Student: A phenylalanine on a target helix has several antibody side chains gathered around it. The target is a DUF6487 domain-containing protein from Bacillota: MKCPECGKECRKGFIEAKDSGSITQLFTSVIWYPEDEKDKMIRKNTVHLSLHGEGYYCDECMKVIGVFAEK

The starting binder is an antibody Fv: VH: QVQLVESGPEMRKPGESLKISCKTSGYTSDDNLIAWVRQLPGKGLQWMGIIYLYDGTARYHPSVQGHVTMSTDSSLTTAYLQWSSLKASDTGIYYCARLEVEPNGAELFKSWGQGTLVTVSS VL: DIQLTQSPDSLAVSLGERATINCKSSQSLFDSKRQQNLLAWYQHKSGQPPKLLFFWASTRFSGVSDRFSGSGSGTDFTLTIDNLQAEDVALYYCQHTAQLPINFGQGTKLEIK

Predicted complex (target, then binder):
């Protein structure tokens, strides 16, 4: 998939909302990691997402599409 | 194996600055929540605050808010605790500890640094 | 803020006997999402970092002797040490992780009578 802002090829990965405890949830929330780290116990290339920005809702697919910066 | 290695003992006079360190090793850096816990002479353990190393976000106990600063290095593996102006009442032992989330969801301080003795006297 | 008050501040117990340490919280520590009380117990010996004994009030941490037990719920919690040994001489602390600040109790000094 190409980046809508610069046209360069993006790396495939997964977005995951972490289930966190009472203290941890105050600091960490939603991450992206490359697909080759999906099953690793320790991930080294995790990106924490800033979830502030424009989003687009598709009424047909019932999905939200957005572009989010690294925190 | 998570390891936390703190910097060595420090001796200072009131009014001087100081920065002590807690170097973490081993694992995913994005899960590094480091707390500082101190023991002042004749007192119990006191939680001072916690820092998320990934983005430097820190939360302080109200009793030390404004007196100390928590920070991290560019590699996001070392936690720092610093004073711009030490007081004699800062004399004590300072521990770092990592908050870990177990598979069952428990949040635990099971990994601790060895402690840093800070002595502040005239 | 949640405050933890331990009792007694110190106690002396004969070898082989039972030591009992209480911790009271100013607010309930029960977390309905996990169905657990967010209270931990620590042992602190001079020259060493604190050692985790129990979490969730009554769940033993790996490597902790079964002479130790944790109990209680809500606002009232107890650490019990059976068959007291010389190596149990230490300071003992409760701590909660329900919200910031994550305060410790003031500590309880355990000595051999």
């Amino acid at each position: 998939m190409k980046c809508p802002e610069c046209g360069k090829e993006c790396r495939k990965g997964f977005i995951e909302a972490k289930d966190s405890g009472s203290i941890t949830q105050l600091f960490t929330s939603v991450i992206w990691y490359p697909e080759d780290e999906k099953d690793k116990m320790i991930r080294k290339n995790t990106v924490h997402l800033s979830l502030h920005g424009e989003g687009y809702y598709c009424d047909e697919c019932m999905k939200v599409i957005g572009v989010f910066a690294e925190k | 194996q998570v390891q936390l290695v703190e910097s060595g003992p420090e001796m200072r006079k009131p009014g001087e600055s100081l920065k002590i360190s807690c170097k973490t090793s081993g694992y995913t850096s994005d899960d590094n929540l480091i707390a500082w816990v101190r023991q002042l002479p004749g007192k119990g353990l006191q939680w001072m605050g916690i820092i998320y190393l990934y983005d430097g976000t820190a939360r302080y106990h109200p009793s030390v808010q404004g007196h100390v600063t928590m920070s991290t290095d560019s590699s996001l593996t070392t936690a720092y605790l610093q004073w711009s102006s030490l007081k004699a009442s800062d004399t004590g032992i300072y521990y770092c500890a990592r908050l870990e989330v177990e598979p069952n969801g428990a949040e635990l301080f099971k990994s601790w640094g060895q402690g840093t003795l800070v002595t502040v006297s005239s | 803020d949640i405050q933890l008050t331990q009792s007694p501040d110190s106690l002396a117990v004969s070898l082989g006997e039972r030591a009992t340490i209480n911790c009271k919280s100013s607010q309930s520590l029960f977390d309905s999402k996990r169905q657990q009380n967010l209270l931990a117990w620590y042992q602190h010996k001079s020259g060493q970092p604190p050692k985790l004994l129990f979490f969730w009030a009554s769940t033993r941490f790996s490597g902790v002797s079964d002479r130790f037990s944790g109990s209680g719920s809500g606002t009232d919690f107890t650490l019990t040490i059976d068959n007291l040994q010389a190596e149990d001489v230490a300071l003992y602390y409760c701590q909660h992780t329900a919200q910031l600040p994550i305060n410790f109790g003031q500590g309880t000094k355990l000595e051999i009578k």

How are edits judged?

Tutor: Every structure and every effect on binding here is a computed prediction, not a measurement. Each design is compared with the incumbent, the best so far. Binder residues are marked VH or VL, and unmarked ones are the target's. Numbering is sequential along each chain.

Student: VH Ile50 rests against that phenylalanine, Phe27, and VH Tyr54 against His48. How would you classify VH isoleucine 50 to leucine with VH tyrosine 54 to valine?

Tutor: Neutral in predicted affinity, so the starting design stays. Both replacements keep their partners, and VH Asp30 gains a hydrogen bond to His48. The preserved packing probably explains the tie.

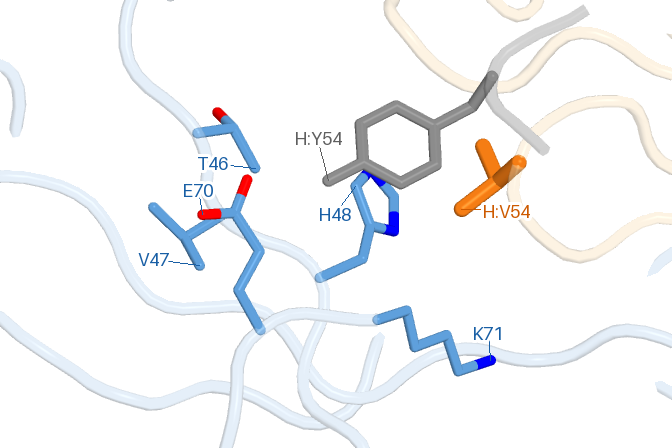
VH tyrosine 54 to valine near His48 and Glu70, with the old side chain gray, the new one orange and target residues blue. The close-ups each come from a single predicted structure, whose polar contacts are dashed; a bond that most other predictions lack is treated as absent in the text.

Student: VH Leu33 contacts Thr24 and Phe27, and VH Leu99 contacts Ile23. Would VH leucine 33 to tryptophan with VH leucine 99 to valine mature affinity?

Tutor: No, predicted affinity erodes, and the pair is dropped. No reliable binding arrangement emerges, so there are no new contacts to read. Tryptophan may crowd the helix, or valine may fall short of it.

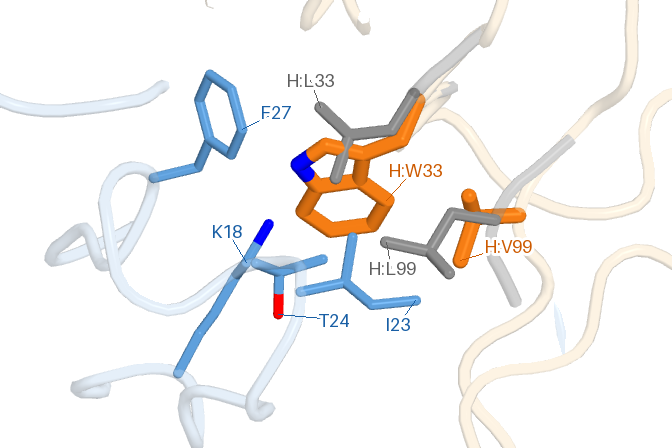
VH leucine 33 to tryptophan and VH leucine 99 to valine, with Ile23, Thr24 and Phe27.

Student: VH Tyr52 lies against Phe27 and Thr28, while VH Asn104 has no lasting contact. Do VH tyrosine 52 to phenylalanine and VH asparagine 104 to arginine make a weaker binder?

Tutor: Not weaker; predicted to be far stronger, in fact, and this becomes the incumbent. VH Phe52 keeps both partners and adds His48, while the backbones of VH Thr28 and VH Asp30 hydrogen-bond to Lys44 and Arg43, respectively. Losing the hydroxyl may let the ring settle better. VH Arg104 finds no stable partner, though it could contribute indirectly.

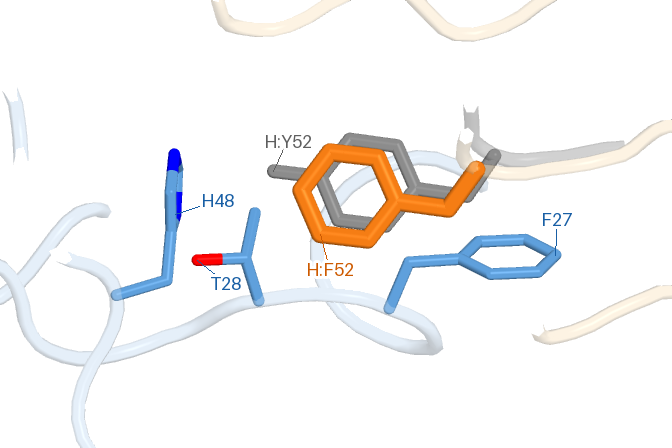
VH tyrosine 52 to phenylalanine beside Phe27, Thr28 and His48.

Student: VH Phe52 now shares Phe27 with VH Thr57. How do you classify VH phenylalanine 52 to asparagine with VH threonine 57 to isoleucine?

Tutor: Sharply affinity-reducing in the prediction, so the incumbent stands. VH Asn52 retains only Phe27, VH Ile57 merely grazes it, and the bonds to Arg43 and Lys44 vanish. A small polar amide probably cannot replace a broad aromatic face.

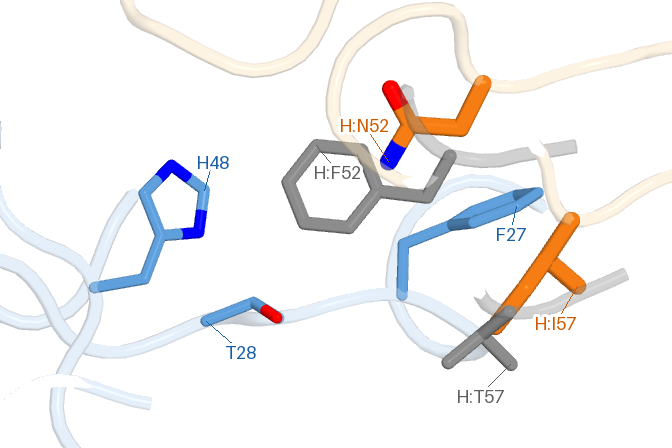
VH phenylalanine 52 to asparagine and VH threonine 57 to isoleucine, with Phe27, Thr28 and His48.

Student: VH Thr28 bonds to Lys44, and VH Ser29 brushes Met41, Ile42 and Arg43. Are VH threonine 28 to valine and VH serine 29 to threonine affinity-maturing?

Tutor: No, computed affinity stays about flat, and neither is kept. VH Val28 preserves the Lys44 bond, which needs only its backbone, and VH Thr29 remains peripheral. That may explain the tolerance, although VH Asp30 loses its Arg43 bond.

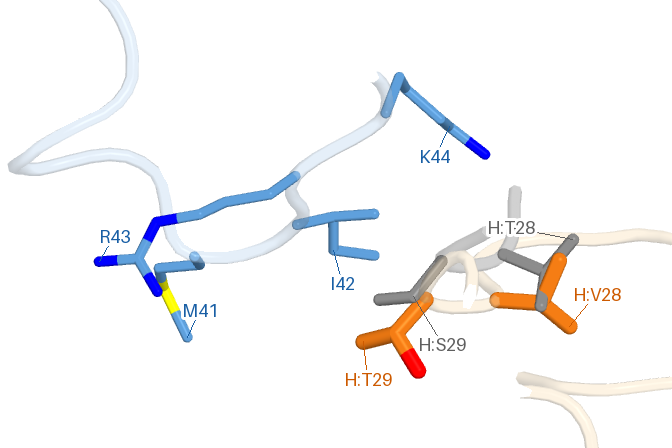
VH threonine 28 to valine and VH serine 29 to threonine, beside Met41 through Lys44.

Student: In the incumbent, VH Tyr54 touches Val47 and hydrogen-bonds to Glu70 and the His48 backbone. VH Asp55 forms a salt bridge with Lys71. Do VH tyrosine 54 to arginine and VH aspartate 55 to threonine weaken binding?

Tutor: Yes, a far weaker binder is predicted, and both are discarded. The new residues only skim the target, losing those hydrogen bonds and the bridge. Removing an acid while adding a positive charge near Lys71 is a plausible cause.

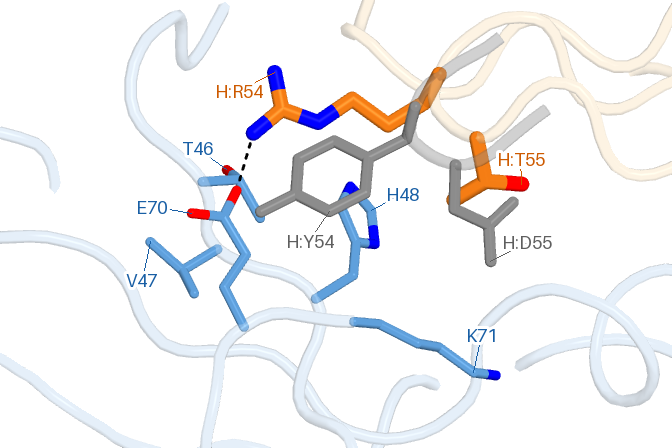
VH tyrosine 54 to arginine and VH aspartate 55 to threonine, with His48, Glu70 and Lys71.

Student: Returning to two neighbors of Phe27, how would you classify VH phenylalanine 52 to tyrosine with VH threonine 57 to aspartate?

Tutor: Affinity-reducing as modelled, so the incumbent holds. Both keep their packing, and VH Tyr52 hydrogen-bonds to His48, but VH Tyr54 loses its bond to that residue's backbone. The hydroxyl may shift the loop, though the aspartate could also be responsible.

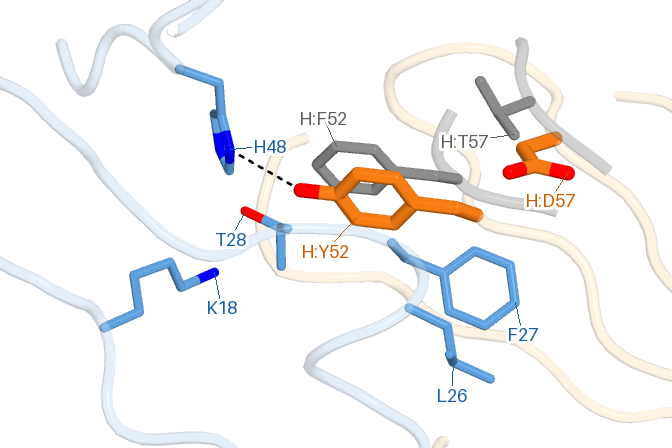
VH phenylalanine 52 to tyrosine and VH threonine 57 to aspartate, with Phe27, Thr28 and His48.

Student: VH Thr57 meets Phe27, and VH Leu99 meets Ile23. Would VH threonine 57 to arginine with VH leucine 99 to threonine mature affinity?

Tutor: No, expected affinity erodes badly, and neither carries forward. VH Arg57 bonds to the Leu26 and Phe27 backbones but sits near the positive Lys71. VH Thr99 loses Ile23, and the Arg43 and Lys44 bonds go too. Repulsion and lost hydrophobic contact likely outweigh the new bonds.

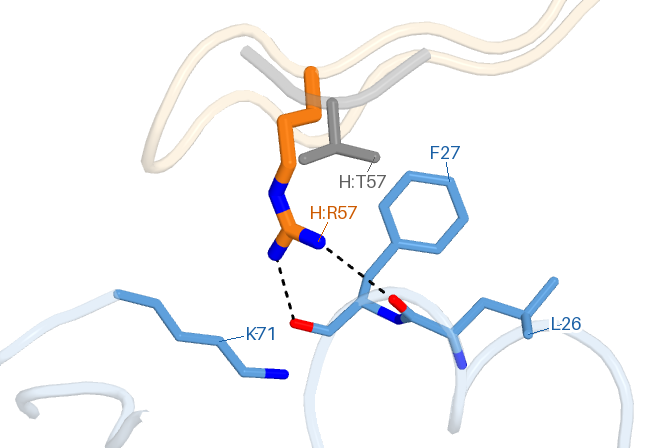
VH threonine 57 to arginine near Leu26, Phe27 and Lys71.

Student: VH Phe52 spans Phe27, Thr28 and His48, and VL Ile102 touches Ile23. Is the binder weaker with VH phenylalanine 52 to tyrosine and VL isoleucine 102 to threonine?

Tutor: Yes, much weaker by prediction, so the incumbent remains. VH Tyr52 again bonds to His48, while VH Asp30 loses its hold on Arg43 through Asn45. VL Thr102 still reaches Ile23, but its hydroxyl may suit that greasy partner poorly. The two effects cannot be separated.

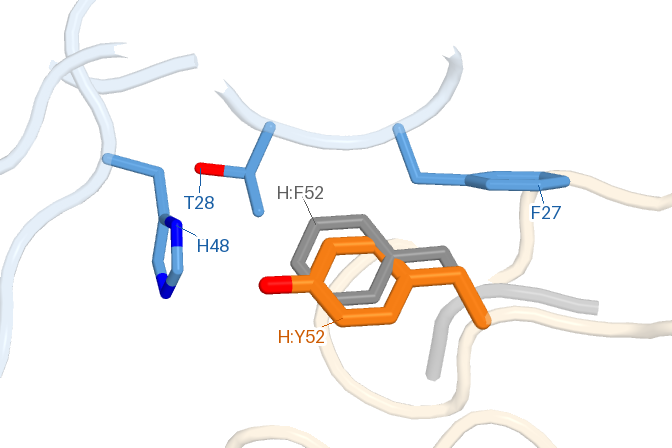
VH phenylalanine 52 to tyrosine beside Phe27, Thr28 and His48.

Student: VH Asp30 engages the loop from Arg43 to Thr46, and VH Thr57 touches Phe27. Classify VH aspartate 30 to asparagine with VH threonine 57 to glutamate.

Tutor: Affinity-enhancing in the prediction, making a new incumbent. VH Asn30 bonds to Thr46 and His48, giving up Arg43 through Asn45. VH Glu57 keeps Phe27 and adds a salt bridge to Lys71, which VH Phe52 now also touches. Glutamate's extra carbon probably gives it reach that aspartate lacks, though either edit may drive the gain.

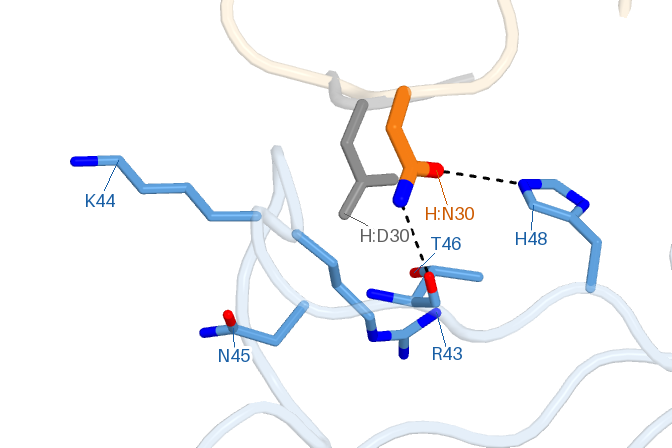
VH aspartate 30 to asparagine, with Arg43 through Thr46 and His48.

Student: VH Ser29 hardly reaches Ile42 and Arg43, and VH Val101 rests on Thr24. Would VH serine 29 to glycine with VH valine 101 to glutamate count as affinity-maturing?

Tutor: Yes, predicted affinity matures, and both join the incumbent. VH Glu101 keeps Thr24, adds Ser20 and bonds to the Gly21 backbone. VL Lys33 gains a salt bridge to Asp19, and VL Arg34 a bond to its backbone. This polar network seems the likelier cause, since VH Gly29 makes only glancing contact, but glycine's flexibility could matter.

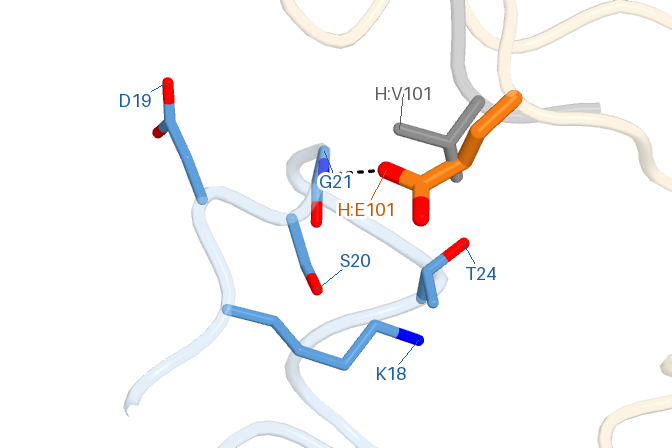
VH valine 101 to glutamate near Asp19, Ser20, Gly21 and Thr24.

Student: VH Glu107 hydrogen-bonds to the backbones of Ser22, Ile23 and Thr24, and to the Thr24 side chain. VL Leu100 touches Ile23 and Leu26. Do VH glutamate 107 to arginine and VL leucine 100 to phenylalanine weaken the binder?

Tutor: Yes, it is predicted to be far weaker, and both are rejected. The complex is too uncertain to assign contacts. Glutamate probably caps the start of the helix by accepting backbone hydrogen bonds, which arginine's side chain cannot do. The bulkier phenylalanine may also interfere.

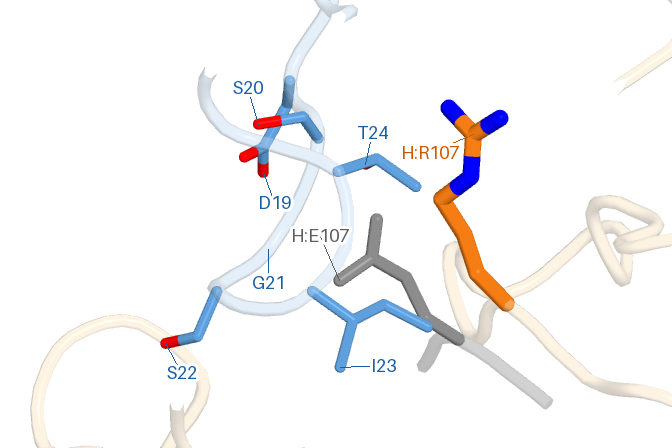
VH glutamate 107 to arginine beside Ser22, Ile23 and Thr24.

Student: VH Asn30 holds Thr46 and His48, and VH Glu101 contacts Ser20, Gly21 and Thr24. How do you classify VH asparagine 30 to aspartate with VH glutamate 101 to valine?

Tutor: Affinity-reducing as computed, so neither reversion stays. VH Asp30 regains Lys44 and Asn45 but loses His48. VH Val101 keeps only Thr24, and the two bonds VL had gained to Asp19 disappear. This suggests those polar contacts matter, without isolating either position.

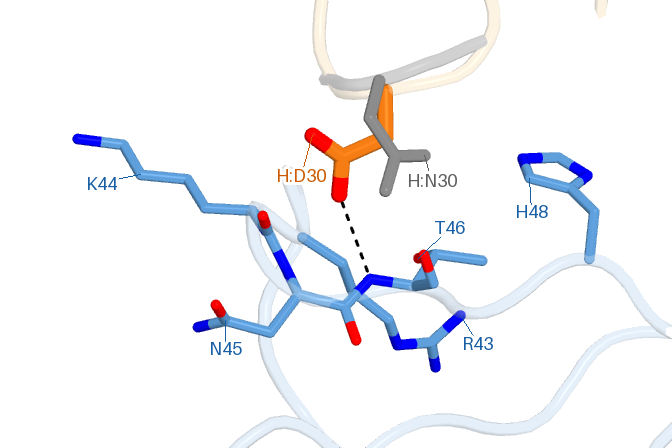
VH asparagine 30 to aspartate, with Lys44, Asn45, Thr46 and His48.

Student: VL Gln35 has no regular target partner, and VL Ile102 touches Ile23. Would VL glutamine 35 to glycine with VL isoleucine 102 to valine mature affinity?

Tutor: No, modelled affinity stays roughly level, and the incumbent is unchanged. VL Gly35 remains unengaged, and VL Val102 still meets Ile23. A slightly smaller hydrophobic side chain apparently suffices.

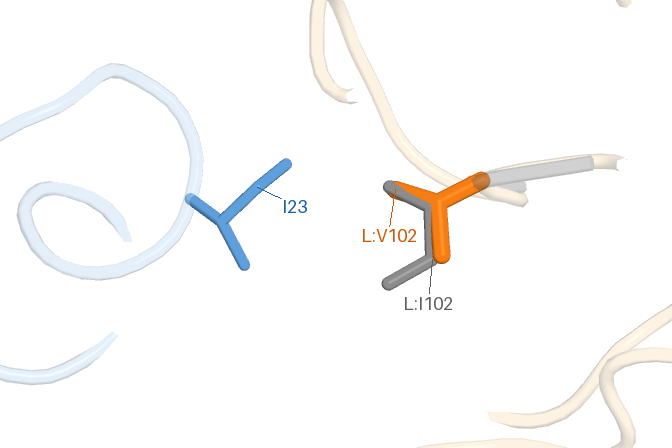
VL isoleucine 102 to valine beside Ile23.

Student: Is the binder weaker if that edit beside Ile23, VL isoleucine 102 to valine, comes with VH leucine 108 to valine, at a position without persistent contact?

Tutor: Not weaker, just about equivalent in prediction, so neither is adopted. VL Val102 keeps Ile23, and VH Val108 stays uninvolved. VH Glu101 loses its Thr24 contact, seemingly at little cost.

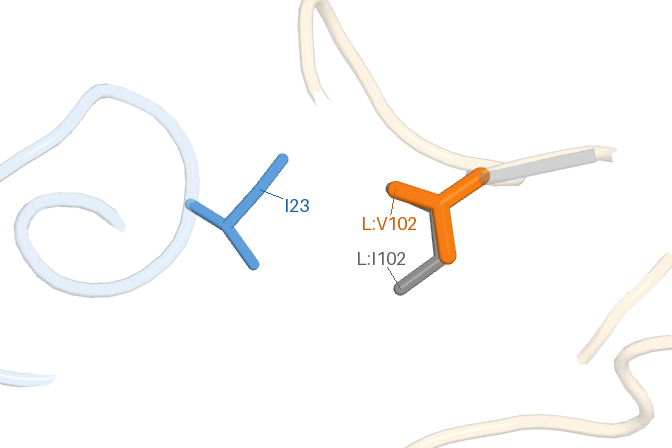
VL isoleucine 102 to valine, shown with Ile23.

Student: Which design is best overall?

Tutor: The incumbent, predicted to bind far better than the start, with a confidently modelled interface. Its edits are all in VH: serine 29 to glycine, aspartate 30 to asparagine, tyrosine 52 to phenylalanine, threonine 57 to glutamate, valine 101 to glutamate and asparagine 104 to arginine.

Its sequence is: VH: QVQLVESGPEMRKPGESLKISCKTSGYTGNDNLIAWVRQLPGKGLQWMGIIFLYDGEARYHPSVQGHVTMSTDSSLTTAYLQWSSLKASDTGIYYCARLEEEPRGAELFKSWGQGTLVTVSS VL: DIQLTQSPDSLAVSLGERATINCKSSQSLFDSKRQQNLLAWYQHKSGQPPKLLFFWASTRFSGVSDRFSGSGSGTDFTLTIDNLQAEDVALYYCQHTAQLPINFGQGTKLEIK

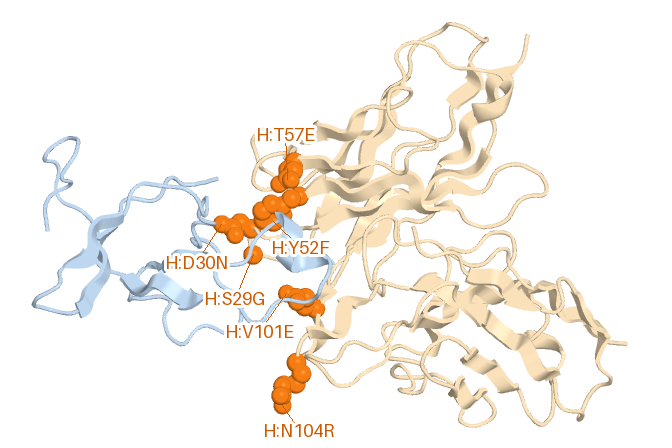
The final complex, with the target pale blue, the binder pale orange and side chains that differ from the start as orange spheres.

Student: What does this target want from a binder?

Tutor: The predictions favor hydrophobic cover for Ile23 and Phe27: leucines at VH 33, VH 99 and VL 100, and phenylalanine at VH 52. Similar aliphatic residues are tolerated at VH 50 and VL 102. Around that core, they favor glutamates at VH 101 and VH 107 near the helix start, VH Asp55 and VH Glu57 facing Lys71, and VL Lys33 and VL Arg34 facing Asp19. VH Asn30 and VH Tyr54 supply hydrogen bonds to His48, although valine at VH 54 is tolerated in the starting background.

Because the edits come in pairs, individual preferences remain inferences. Still, the predictions argue against positive charge near Lys71 or at VH 107, small polar residues against Ile23, tryptophan at VH 33, and tyrosine or asparagine at VH 52.